Scientist: The target is a DUF2255 family protein from unclassified Chloroflexota: MPTPESDAFPHLLVTRMDVAKEVDIETKSPDGKVHRVTIWIVVVEGAPYVRSVRGTRGRWYREITARKEGALHVGSRKVPVRPTKVRAPELIDEVSAALWRKYPKSSSLFSMLRYVTLDTTLRLDPA

The starting antibody Fv, numbered sequentially along each chain, is: VH: QVQLVQSGAEVKKPGASVKVSCKASGYTFTDGAMHWVRQAPGQRLEWMGWILLYNGKTRYSQKFQDRVTITRDTSTTTAYMELSSLRSEDTAVYYCALYILEEGGRRKTIWGQGTMVTVSS VL: DIVMTQSPDSLAVSLGERATINCKSSQSKLKASELPPFPAWYQQKPGQPPNLLIYWGSIRASGVPDRFSGSGSGTDFTLTISSLQAEDVAVYYCHQQDKSSSTFGGGTKVEIK

Folding the sequences together gives this model.
Amino acid sequence: MPTPESDAFPHLLVTRMDVAKEVDIETKSPDGKVHRVTIWIVVVEGAPYVRSVRGTRGRWYREITARKEGALHVGSRKVPVRPTKVRAPELIDEVSAALWRKYPKSSSLFSMLRYVTLDTTLRLDPA
Amino acid sequence: QVQLVQSGAEVKKPGASVKVSCKASGYTFTDGAMHWVRQAPGQRLEWMGWILLYNGKTRYSQKFQDRVTITRDTSTTTAYMELSSLRSEDTAVYYCALYILEEGGRRKTIWGQGTMVTVSS
Amino acid sequence: DIVMTQSPDSLAVSLGERATINCKSSQSKLKASELPPFPAWYQQKPGQPPNLLIYWGSIRASGVPDRFSGSGSGTDFTLTISSLQAEDVAVYYCHQQDKSSSTFGGGTKVEIK
Repeated sequence: MPTPESDAFPHLLVTRMDVAKEVDIETKSPDGKVHRVTIWIVVVEGAPYVRSVRGTRGRWYREITARKEGALHVGSRKVPVRPTKVRAPELIDEVSAALWRKYPKSSSLFSMLRYVTLDTTLRLDPA
Repeated sequence: QVQLVQSGAEVKKPGASVKVSCKASGYTFTDGAMHWVRQAPGQRLEWMGWILLYNGKTRYSQKFQDRVTITRDTSTTTAYMELSSLRSEDTAVYYCALYILEEGGRRKTIWGQGTMVTVSS
Repeated sequence: DIVMTQSPDSLAVSLGERATINCKSSQSKLKASELPPFPAWYQQKPGQPPNLLIYWGSIRASGVPDRFSGSGSGTDFTLTISSLQAEDVAVYYCHQQDKSSSTFGGGTKVEIK
């Protein structure tokens, strides 16, 4: 059973994810085609979380959850990541609160708080 | 179907500790958070804390944080709540509850049957 | 700490009539680090554990009949049972959680008149 400390991103990288307005997520289709799209990112208790504004129909979400791997582009760095679905409602709500704090004036915020997008919340861990 | 089965009733003396278990079945154990809530006879519900089952991180009520420890064992799909330094006002039914995201994205709670803990001299 | 004040303490309603339960929170705004302020509502039937009815102020939990609805804003929240049924005899609790605590109201006992 892995420990949380051994599966964490470096603290400085988490800080950069936290302060970045947006990041790019890189995913692959089943035929190997690479896609890169700008997404929101929040940090909750030292770990980064992302959510699909298009819900389960979002291409990056489908690709990353199917392959179980992808990458974030944080500034000029390409960071390999592994997604884990967040299924605990308490943690989903903490991610929603973090989104509300980080993006309070964005027209897209309410789309990220919709019922149909909440269960697309992913924690990202080092690959 | 998801089921939570708690350990049996306990009688304790003041100053002792009690550890109540909550065995989950019919559910991917690491997918949720387990809450502990108590209810003294004739009184309102009191939330004690919760644990994220995938990583073991906890949140405690300020009222109980000095006396409560919530843990889980993923290999046995069991959560535990231990309350120390018991006193007569701790006499209550103690519930475990799972708050889950069900198919279709709606939320649901599953509750254990409750464990009566009686603290008396 | 958030204090949740329910009214009335008890309520007798004829079958098929509307039941209205109010809940007032001592705190209407959360600090930036806290969850949204929308309460949950729980039903506890005699001799049973509680069960979730409404979360985020107005969203029905899985399996909850349409006659249950939640509303309100700021500090004032309402649970409505649009047409009371015999199986709705219970104590109803509002509930609000912040980052470090969770508070239930005192409960409202609903009976058939």

Colleague: All structures and binding outcomes here are computer predictions, not measurements.

Scientist: What does the first trial, VL F38Y/K99Y, do?

Colleague: Neither original residue holds a steady contact. The pair is expected to enhance affinity and becomes the parent. The pose shifts: VL Y38 meets target Y115, VL L35 reaches target L113, and VH I100 and L101 gain contacts with target R87. This repositioning may explain the gain, though neither mutation can be credited alone.

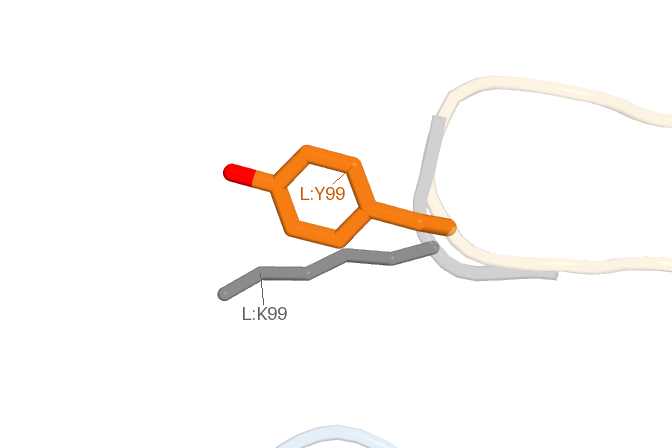
VL K99Y, with the old binder overlaid on the new pose, has the old side chain gray and the new orange, with no target residues (blue elsewhere) close enough to draw. In every panel, a dashed line is a polar contact in that particular model; the text follows the consensus of the predictions, so the two can differ.

Scientist: And VH R59S with VL Y38F?

Colleague: VH R59 forms a salt bridge with target E94, and VL Y38 rests against target Y115. Expected affinity falls. Both contacts disappear in a different pose, and either loss could be responsible.

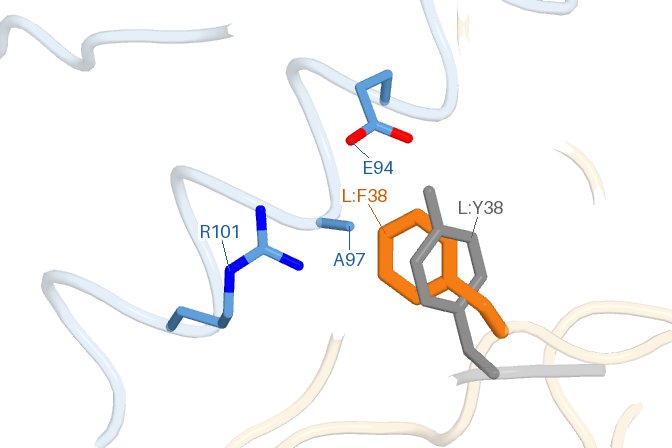
VL Y38F near target E94, A97 and R101, overlaid on the new pose.

Scientist: What about VH Y54F with VL L35E?

Colleague: VH Y54 hydrogen-bonds to target Y49 and lies against L91 and R123; VL L35 touches target F110 and L113. The pair is expected to reduce affinity greatly. No reliable pose emerges, so removing a hydroxyl and placing charge beside hydrophobic residues are only possible causes.

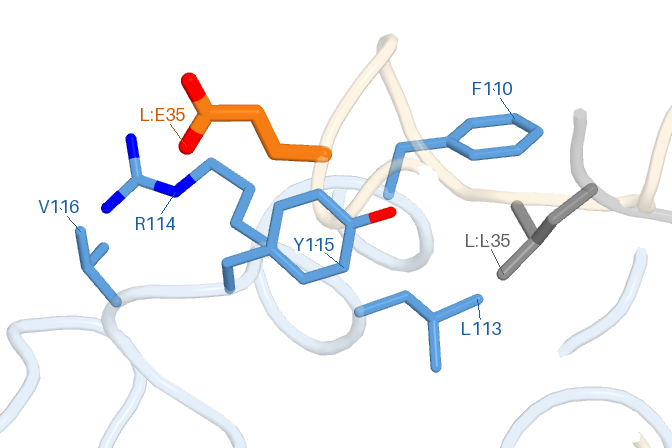
VL L35E, overlaid on the earlier pose, near target F110 and L113.

Scientist: VH Y99S with VL E34D?

Colleague: VH Y99 leans on target P89, and VL E34 on target W100. These mutations are expected to enhance affinity and are carried into the parent. As the pose shifts, VH S99 hydrogen-bonds to target E90, VH L101 gains target P89 and I92, and VL D34 lacks steady contact. The smaller serine may let CDR-H3 settle closer, although its contribution is not isolated.

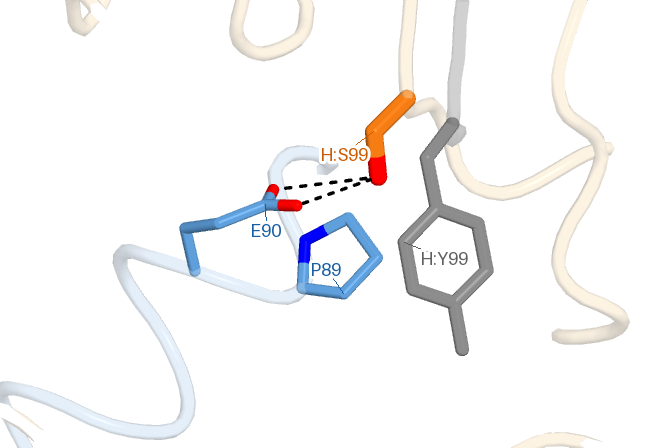
VH Y99S beside target P89 and E90.

Scientist: How does VH D31A/L52P fare?

Colleague: VH D31 pairs with target R87, while VH L52 contacts target L91. Predicted affinity drops sharply. Alanine still touches target R87 but cannot form the salt bridge; proline loses contact and may distort CDR-H2.

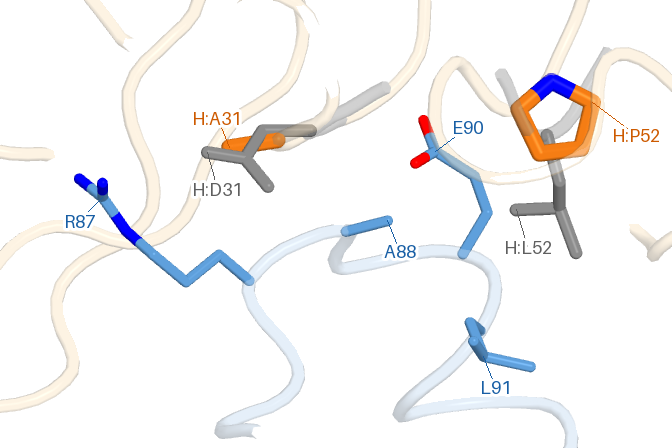
VH D31A/L52P near target R87, E90 and L91.

Scientist: And VH K57D/G104S?

Colleague: VH K57 forms a salt bridge with target E45; VH G104 grazes target D119. This is expected to reduce affinity. Aspartate puts negative charge near target E45, probably turning attraction into repulsion, and serine finds no steady partner.

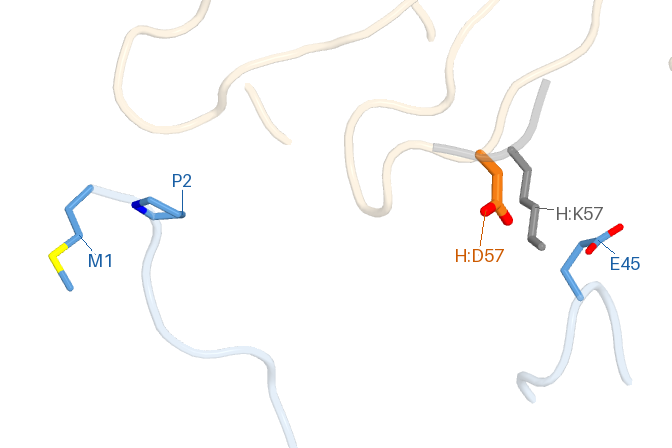
VH K57D near target E45.

Scientist: What happens with VH R59H and VL Y38R?

Colleague: VH R59 bridges target E45 and E94, while VL Y38 has no steady contact in this parent. Expected affinity is about unchanged. Histidine only brushes target E45, and arginine target L113. The contacts do not explain why losing both bridges is tolerated.

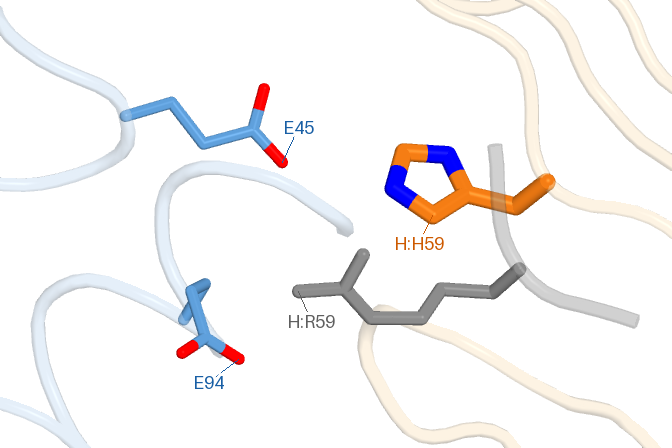
VH R59H near target E45 and E94.

Scientist: VH L101R/G105S?

Colleague: VH L101 makes backbone hydrogen bonds with target R87 and nestles against R87, P89 and I92; VH G105 skims target D119. A large reduction in affinity is expected. Arginine gains a salt bridge to target D119 and serine a backbone hydrogen bond with target Y115, but packing and a hydrogen bond at target R87 are lost. That fit may matter more than added polar contacts.

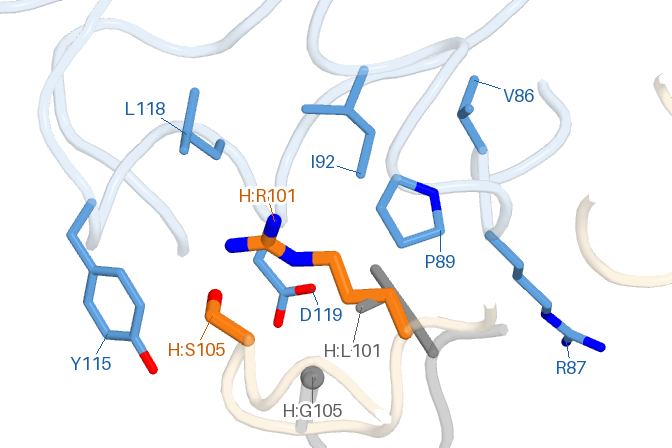
VH L101R/G105S near target R87, Y115 and D119.

Scientist: What about VH G32Q/S99Y?

Colleague: VH G32 lightly touches target R87 and A88, and VH S99 bonds to target E90. The mutations are expected to reduce affinity substantially. Tyrosine trades that bond for packing against target P89, while glutamine grazes target A88. Extra bulk probably drives the accompanying pose shift, which costs contacts with target R87, L91 and E94.

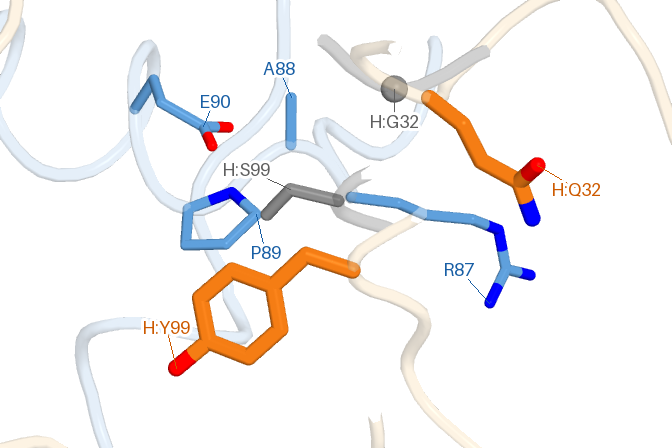
VH G32Q/S99Y beside target R87, A88, P89 and E90.

Scientist: And VH L52W with VL S33G?

Colleague: VH L52 sits against target L91; VL S33 brushes target W100. Predicted affinity is far lower. Tryptophan spreads over target E90, L91 and E94, glycine makes only glancing contacts, and VH R107 switches its salt bridge from target E90 to D93. The large ring may crowd this region.

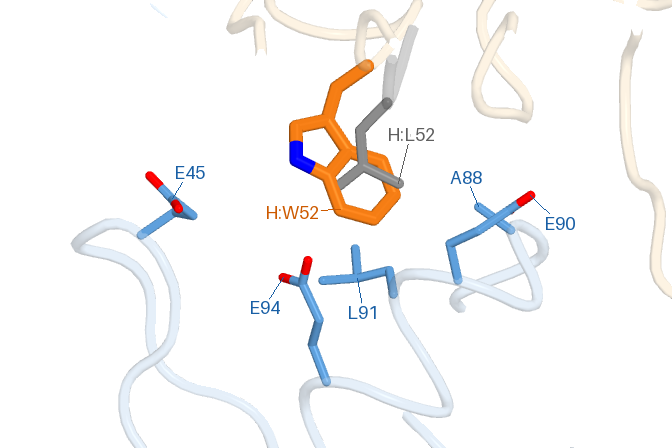
VH L52W near target E90, L91 and E94.

Scientist: How about VH K57L/I100K?

Colleague: VH K57 pairs with target E45, and VH I100 lies along target R87. Reduced affinity is expected. Leucine touches target E45 without a salt bridge. Lysine barely reaches target R87 and may repel it, consistent with VH D31 losing its bridge there.

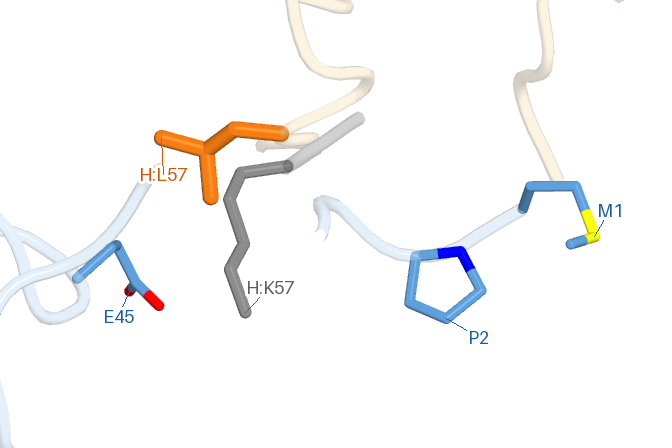
VH K57L beside target E45.

Scientist: VH D31E/S99G?

Colleague: VH D31 pairs with target R87; VH S99 bonds to target E90. Expected affinity falls steeply. Glutamate preserves the salt bridge, whereas glycine loses the hydrogen bond. The missing hydroxyl seems the likelier cause, though the longer acid could contribute.

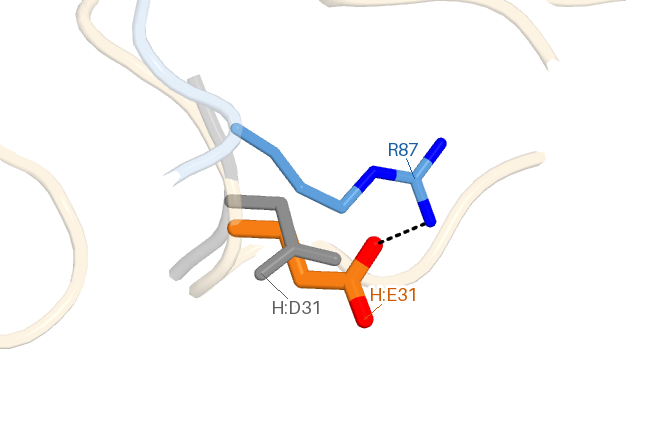
VH D31E beside target R87.

Scientist: What does VH L101I with VL L35V do?

Colleague: VH L101 engages target R87, P89 and I92, and VL L35 meets target L113. Predicted affinity holds roughly steady. Both replacements lose some packing, but isoleucine retains the backbone hydrogen bonds and packing at target R87, which may be what matters most.

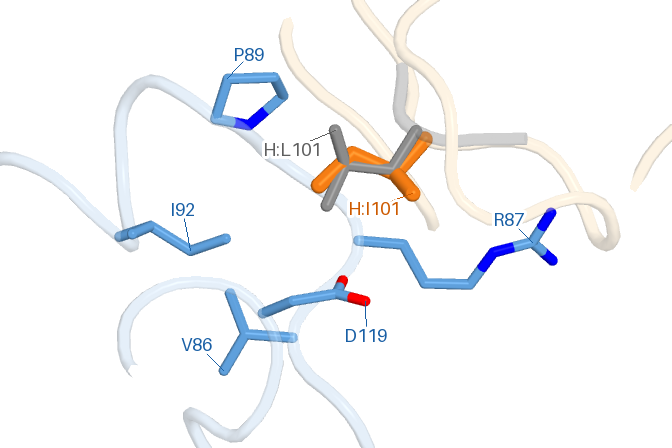
VH L101I near target R87, P89 and I92.

Scientist: And VH R107K with VL S33T?

Colleague: VH R107 touches target P89 and forms a salt bridge with E90; VL S33 skims target W100. Little change in affinity is expected. Lysine keeps the packing without the bridge, and threonine reaches target R101. Either the bridge is dispensable or the new contact may compensate.

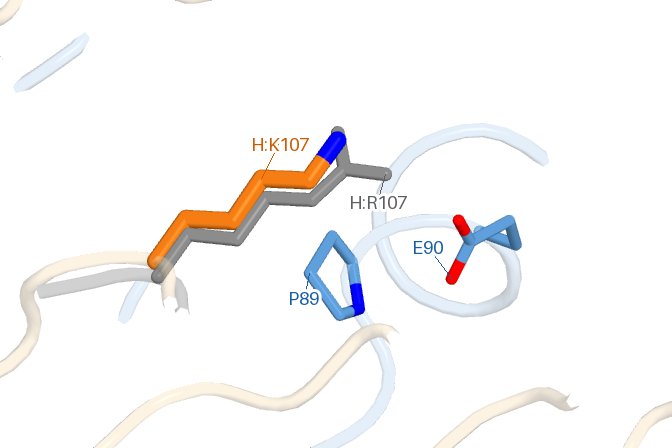
VH R107K near target P89 and E90.

Scientist: VH Y54L/R107Y?

Colleague: VH Y54 contacts target Y49, L91 and R123, and VH R107 target P89 and E90. Together they are expected to reduce affinity when mutated this way. Leucine retains only target R123, and the new tyrosine only target P89. The lost hydrogen bond and ring packing at VH position 54 are plausible causes.

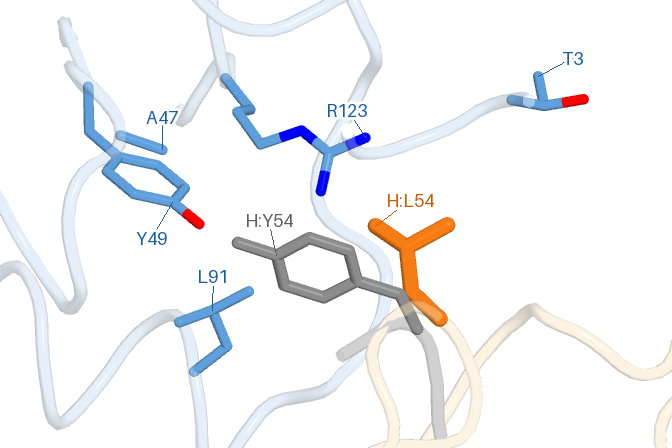
VH Y54L near target Y49, L91 and R123.

Scientist: What about VH Y54R with VL D34E?

Colleague: VH Y54 has those same partners, while VL D34 has no steady one. Predicted affinity declines. Neither new residue holds a contact. Arginine probably cannot reproduce the ring's fit and may be repelled by target R123.

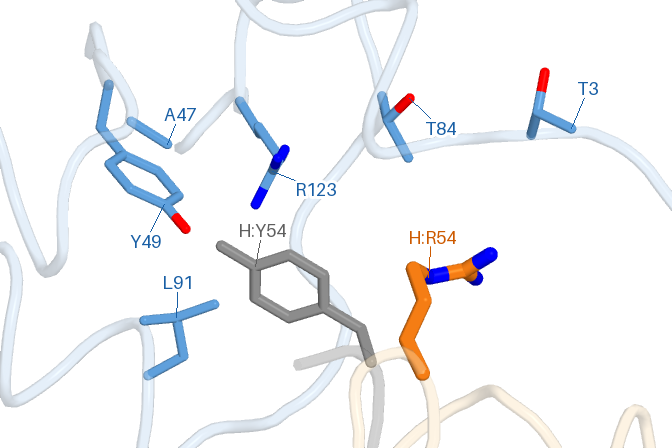
VH Y54R near target Y49, L91 and R123.

Scientist: And VH G105E with VL L35P?

Colleague: VH G105 grazes target D119, and VL L35 rests on target L113. This trial is expected to reduce affinity. Glutamate finds no partner, perhaps repelled by target D119, and VH L101 loses target I92. Proline contacts target A97 and W100 instead of L113, possibly by reshaping CDR-L1.

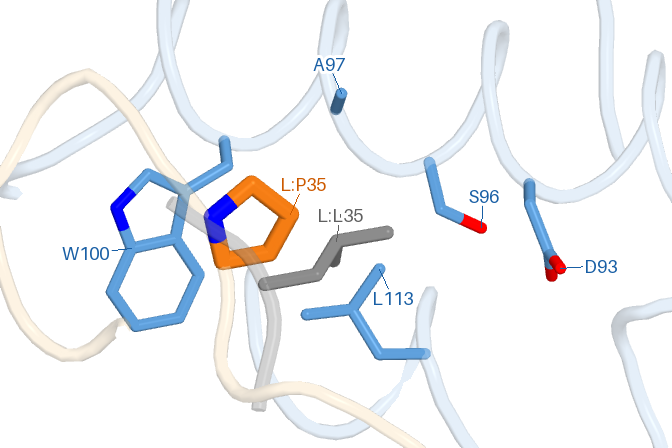
VL L35P near target A97, W100 and L113.

Scientist: Which design is best overall?

Colleague: The parent carrying VH Y99S and VL E34D/F38Y/K99Y, with predicted affinity far above the start: VH: QVQLVQSGAEVKKPGASVKVSCKASGYTFTDGAMHWVRQAPGQRLEWMGWILLYNGKTRYSQKFQDRVTITRDTSTTTAYMELSSLRSEDTAVYYCALSILEEGGRRKTIWGQGTMVTVSS VL: DIVMTQSPDSLAVSLGERATINCKSSQSKLKASDLPPYPAWYQQKPGQPPNLLIYWGSIRASGVPDRFSGSGSGTDFTLTISSLQAEDVAVYYCHQQDYSSSTFGGGTKVEIK

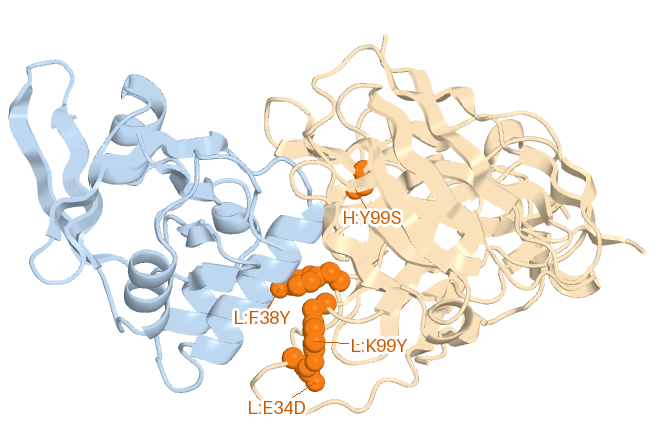
The final complex, with the target pale blue, the binder pale orange and changed side chains as orange spheres.

Scientist: What does this target want from a binder?

Colleague: The predictions favor a close fit along target R87 through E94, although paired mutations leave individual preferences tentative. Target R87 suits aspartate at VH 31, a hydrophobic residue at VH 100, and leucine or isoleucine at VH 101. Target E90 suits a small hydrogen-bond donor at VH 99, alongside VH H35 and W50. Around target L91, they favor leucine at VH 52 and tyrosine at VH 54, whose hydroxyl reaches target Y49.

They also favor positive charge at VH 57, facing target E45, and leucine or valine at VL 35, near target L113. VH 59 appears to tolerate histidine, and VH 107 lysine. They disfavor like charges facing each other, proline or tryptophan at VH 52, and added bulk around VH 32 and 99.